Interviewer: Which surface does this nanobody cover on its target, a DUF3303 domain-containing protein from Actinomycetes?

The target sequence is: MPLYLSLHQAPGLSVEEIAGNAPEVAQQVHATFRQLYVNTGSGFIVSVYEADDAKALEEEFERIGFPFDSINEIDFTQNAAELAEMVRQGDHV

The starting nanobody is: QVQLQESGGGLVQAGGSLRLSCAASGYTSSIRAAGWYRQAPGKEREFVAAIGNDGTPTYADSVKGRFTISRDNAKNTVYLQMNSLKPEDTAVYYCAAFAGPVYKFLRYWGQGTQVTVSS

The predicted pose of the binder on its target:
Amino acid sequence: MPLYLSLHQAPGLSVEEIAGNAPEVAQQVHATFRQLYVNTGSGFIVSVYEADDAKALEEEFERIGFPFDSINEIDFTQNAAELAEMVRQGDHV
Amino acid sequence: QVQLQESGGGLVQAGGSLRLSCAASGYTSSIRAAGWYRQAPGKEREFVAAIGNDGTPTYADSVKGRFTISRDNAKNTVYLQMNSLKPEDTAVYYCAAFAGPVYKFLRYWGQGTQVTVSS
């Protein structure tokens, strides 16, 4: 399933108001939740989901009541463990 | 359903002041936060200021110390006092509110009001 990074703006809402809908998000009807990043000072929010396509993710955002500004498909990721494993393999050209 | 109506925009000289108002109507008891965004020609809409239900304001760095957001709950109105205005503050200012059932929120926009700051 493709990975999507979505941008949201919700200044003036608390962490509890932004992230408190966890039971509905966990049902994952149209998309699968991966991660939420929040700056409450500015209301800048990034969410990461898996979905069949952007329209499915849009339907999930509508279902859970989480408005979005953009939905962006992601085709590459690297976390700290993956980076460290790449370094350990050591055979860089 | 929430409706938002802005007022108070206009033309002002640099260093001047304006006060924007945003009157909310409809199901206003569901509003959890309200605030202001702005969009200059050719630019993306950007955050300006917001105020939550506890009255705590938040500001973009570019307006801190010059702009003050406040609300009058009896009038269901949010205000943006803009002081020490600069030409770069020229934009359409939009009122926004976040409202909805517990743990959901919908975003509502006003139609916008033009602020023009001349040098």

Designer: The site spans loops, helix surfaces and strand residues, mainly from Q9 to E24 and R63 to D69, plus G41 and S42. Numbering is sequential along each chain, with no antibody scheme. All structures and outcomes here are computed, and none is confirmed by experiment. Each round is compared with the reference, the best design so far.

Interviewer: What does R107Q do in the binder's CDR3 loop?

Designer: The starting design cannot be placed reliably on the target, so R107 has no assignable contacts. The variant is a poorer predicted binder. Its placement is also uncertain, leaving no structural explanation.

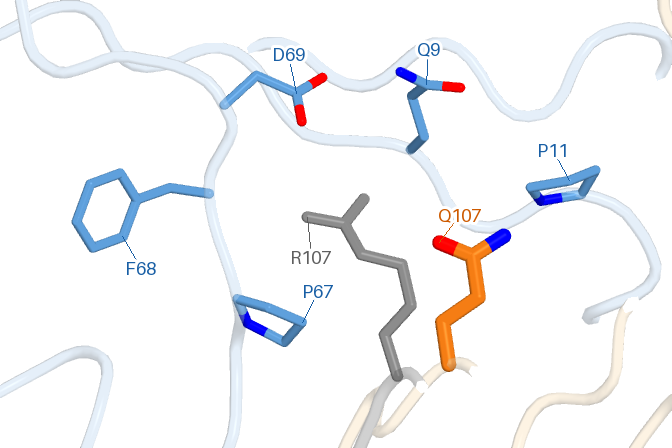
R107Q is shown near target Q9, P67 and D69, with the old side chain gray, the new one orange and target residues blue. Each close-up shows one of several predicted models, with close polar atoms joined by dashes; the text follows the consensus of the predictions, so the two can differ.

Interviewer: And L106Y, next door?

Designer: The contacts of L106 are likewise unknown. This substitution is predicted to strengthen binding greatly and is kept. The binder now has a defined pose, with Y106 against target E62 and G65 and hydrogen-bonded to the E62 backbone. Tyrosine's ring and hydroxyl may help anchor the loop.

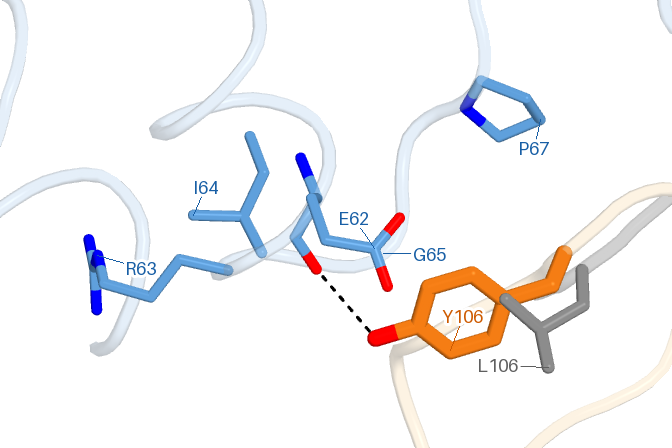
L106Y is shown with target E62, G65 and P67.

Interviewer: What about G52S in CDR2 with V102G in CDR3?

Designer: G52 grazes target G12, and V102 has no lasting contact. Predicted binding is about unchanged, so neither is kept. S52 rests against G12 and binder F98 gains target P11, but binder A33 loses target L13. These shifts may cancel.

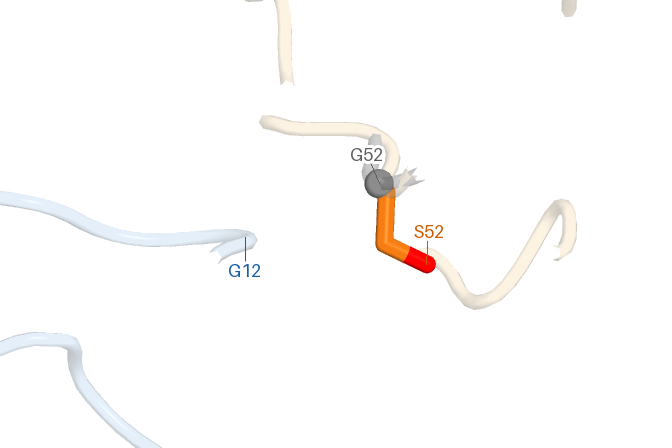
G52S is shown beside target G12.

Interviewer: How do Y103Q and R107H fare together?

Designer: Y103 lies against target G20 and N21, with a backbone hydrogen bond to N21. R107 touches target P67, hydrogen-bonds to the Q9 and F68 backbones and forms a salt bridge with D69. The variant is predicted to bind far worse. No reliable pose remains. Histidine, shorter and mostly neutral, probably cannot replace arginine, though losing the tyrosine may matter too.

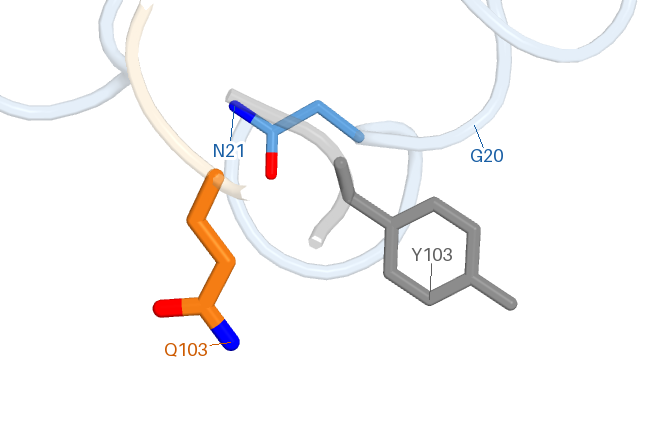
Y103Q is shown with target G20 and N21.

Interviewer: What happens with K104L?

Designer: This CDR3 lysine hydrogen-bonds to the backbone of target R63 and lies along I64 and G65. Leucine is predicted to weaken binding sharply. The pose becomes uncertain, plausibly because leucine lacks both the reach and the amino group for that bond.

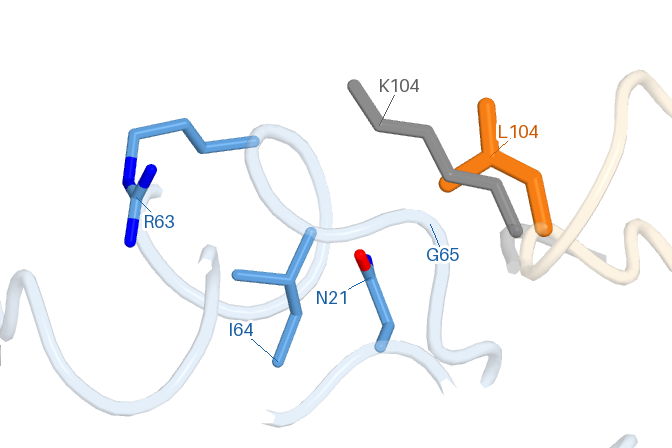
K104L is shown with target R63, I64 and G65.

Interviewer: And Y103G with F105L?

Designer: Y103 covers target G20 and N21, while F105 meets target L13, F66 and P67 and shares a backbone hydrogen bond with G65. The result is a poorer predicted binder. G103 only skims the surface, and L105 keeps L13 and the backbone bond but loses F66 and P67. Reduced aromatic packing is a likely cause, though neither substitution is isolated.

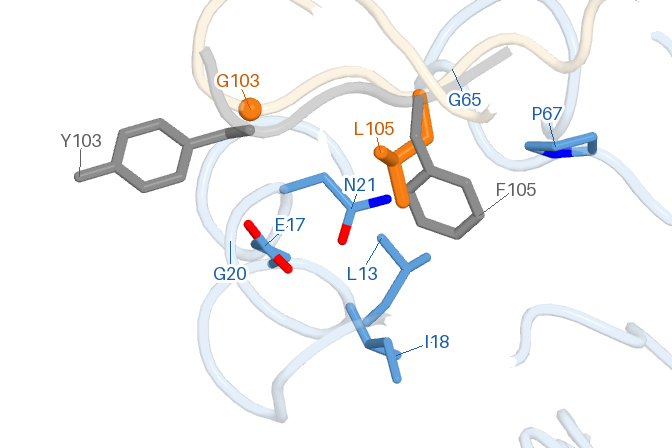
F105L and Y103G are shown with target L13, G20, N21 and P67.

Interviewer: What does A50V do in CDR2?

Designer: A50 sits against target P11. The valine variant is predicted to bind much worse. It still touches P11, but contacts shift elsewhere: binder A33 loses target L13, Y106 loses its packing against target E62, and R107 loses its bond to target Q9. The branched side chain may nudge the binder out of position.

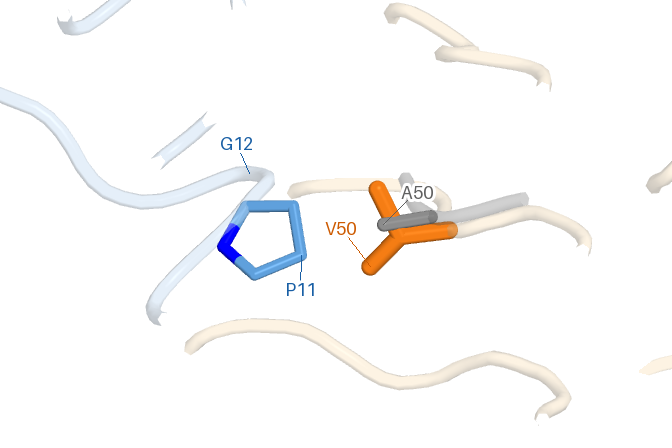
A50V is shown with target P11 and G12.

Interviewer: Suppose G52Q is combined with K104L?

Designer: G52 lightly touches target G12, and K104 contacts target R63 through G65. This is a far poorer predicted binder. It has no dependable pose, but K104L does that alone, so little can be said about glutamine.

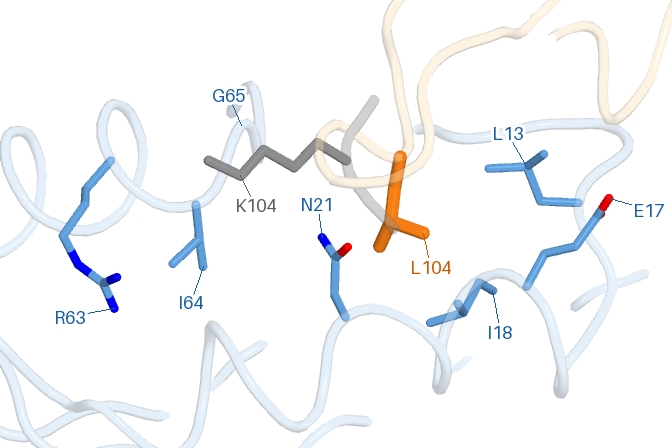
K104L is shown with target N21, R63, I64 and G65.

Interviewer: What about A34M in CDR1 with G100S in CDR3?

Designer: Neither original residue touches the target consistently. The pair is predicted to strengthen binding, and both join the reference. S100 hydrogen-bonds to target E17, while binder R32 gains a salt bridge to E17 and contact with G12. Binder A33 moves from target G12 and L13 to P11. Engaging the glutamate probably helps, although M34, still without steady contact, could contribute indirectly.

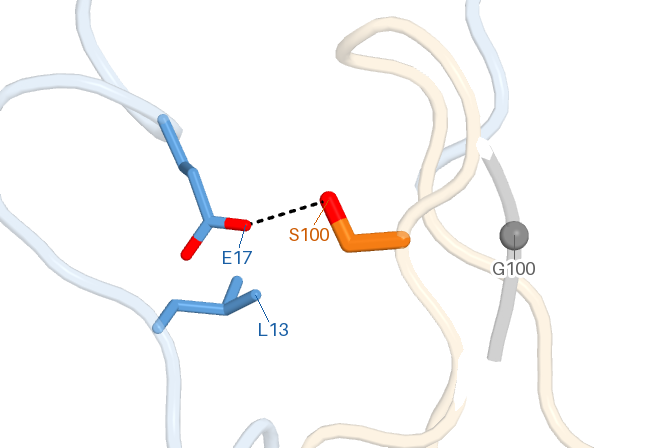
G100S is shown with target L13 and E17, the old binder laid onto the new pose.

Interviewer: And G52S, now with P101I?

Designer: In this reference, neither G52 nor P101 holds a target contact. The variant is a much better predicted binder and becomes the reference. S52 merely brushes target G12, I101 has no steady partner, and binder F98 gains target Q9. Those contacts hardly explain so large a gain. Removing proline might let CDR3 settle differently, but the credit cannot be divided.

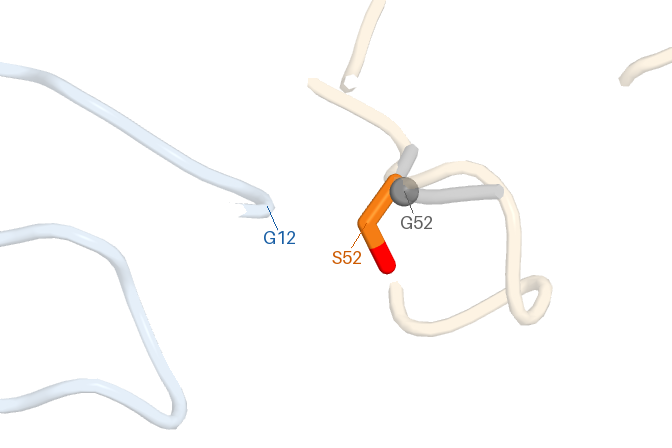
G52S is shown next to target G12.

Interviewer: How does A33V with S100K turn out?

Designer: A33 touches target P11, and S100 bonds to target E17. Together they are predicted to weaken binding greatly. V33 shifts to target G12 and L13, K100 finds no stable partner, and binder framework residue Y37 loses its hydrogen bond to target D69. Extra bulk at 33, the lost serine bond, or both may be responsible. A positive charge near a glutamate does not guarantee a salt bridge.

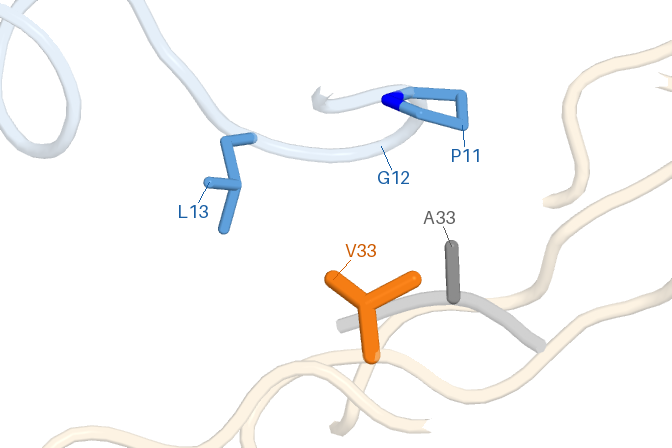
A33V is shown with target P11, G12 and L13.

Interviewer: What of A50T with Y106M?

Designer: A50 rests against target P11, while Y106 now only grazes target P67. The variant is predicted to bind far worse. Both new residues keep those contacts, but binder Y37 and T58 lose their hydrogen bonds to target D69 and S42, and binder F47 loses target Q9. Threonine branches like valine, suggesting crowding at 50 again, though methionine may share the blame.

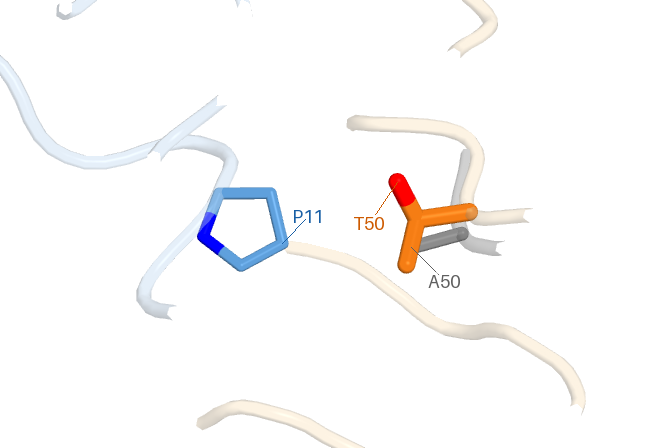
A50T is shown beside target P11.

Interviewer: And F98P with Y103W?

Designer: F98 contacts target Q9 and P11. Y103 now lies against target E17 and G20, keeping its backbone bond to N21. This is a much poorer predicted binder, with no trustworthy placement. Proline could distort the base of CDR3, or tryptophan could be too large.

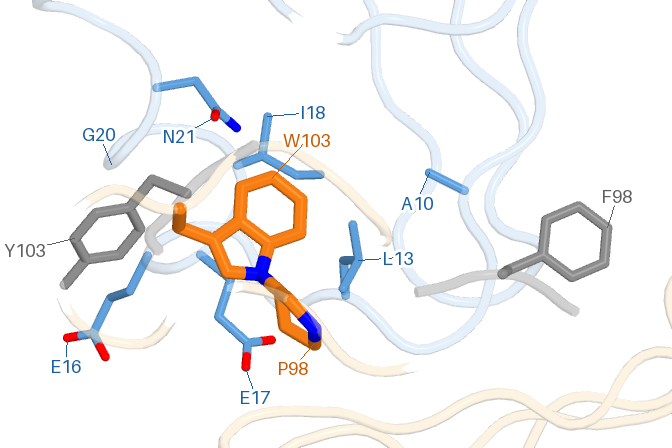
Y103W and F98P are shown with target A10, E17, G20 and N21.

Interviewer: What does A33L do alone?

Designer: It replaces the methyl group touching target P11, and is predicted to weaken binding severely. The binder no longer has a clear pose. Together with the valine variant, this suggests little spare room at 33.

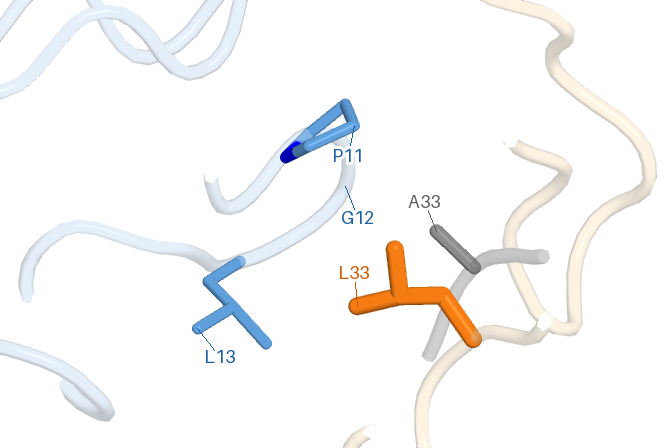
A33L is shown with target P11, G12 and L13.

Interviewer: How about Y103T with F105R?

Designer: Y103 meets target E17, G20 and N21, and F105 nestles among target L13, E17, N21 and F66. The variant is predicted to bind worse. T103 touches only N21. R105 contacts L13, F66 and P67 and bonds to the backbone of target I18, but binder S100 loses its bond to E17. The new bond apparently cannot make up for what is lost.

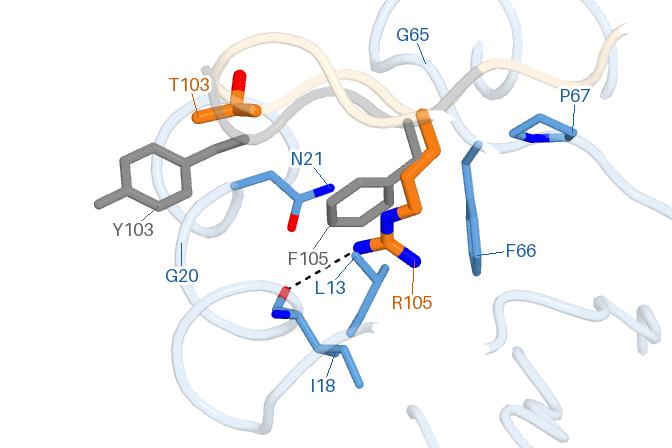
F105R and Y103T are shown with target L13, I18, N21 and F66.

Interviewer: And Y103G with F105Q?

Designer: The same two rings are replaced, Y103 along the target helix and F105 between target L13 and F66. This too is a poorer predicted binder. G103 makes only glancing contacts, while Q105 keeps L13, F66 and the backbone bond to target G65 but loses E17 and N21. Thinner coverage of that helix may explain the decline.

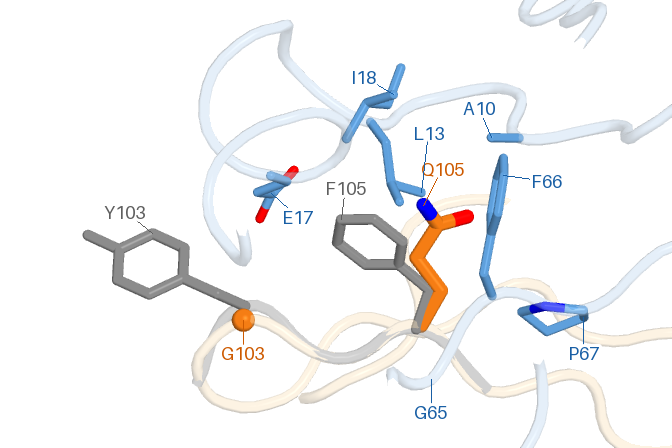
F105Q and Y103G are shown with target L13, E17, G65 and F66.

Interviewer: Which design ranks highest overall?

Designer: The one carrying A34M, G52S, G100S, P101I and L106Y. It is predicted to bind far better than the start, with a confidently modelled interface.

Its sequence is: QVQLQESGGGLVQAGGSLRLSCAASGYTSSIRAMGWYRQAPGKEREFVAAISNDGTPTYADSVKGRFTISRDNAKNTVYLQMNSLKPEDTAVYYCAAFASIVYKFYRYWGQGTQVTVSS

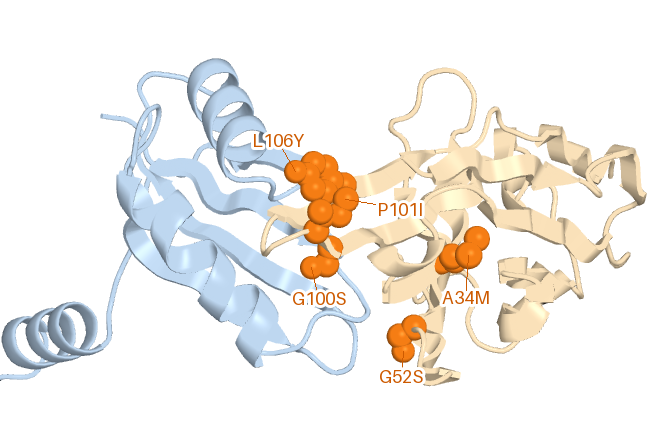
The whole final complex is shown with the target pale blue, the binder pale orange and side chains that differ from the start as orange spheres.

Interviewer: What does this target want from a binder?

Designer: The predictions favor an interface led by CDR3, with aromatic residues at binder 98, 103 and 105 covering target P11, the helix around G20, and L13 and F66. They favor lysine at 104 for the backbone of target R63, arginine at 107 for target D69, and binder R32 and S100 for target E17. Binder Y37, F47 and T58 add support.

Tyrosine is strongly preferred over leucine at 106, although its direct contacts later fade. S52 and I101 are favored as a pair, as are M34 and S100.

Near target P11, the predictions favor keeping alanine at binder 33 and 50 and avoiding larger side chains. They also argue against neutral replacements at 104 and 107 and against stripping the CDR3 rings, though the evidence for those rings comes only from paired substitutions.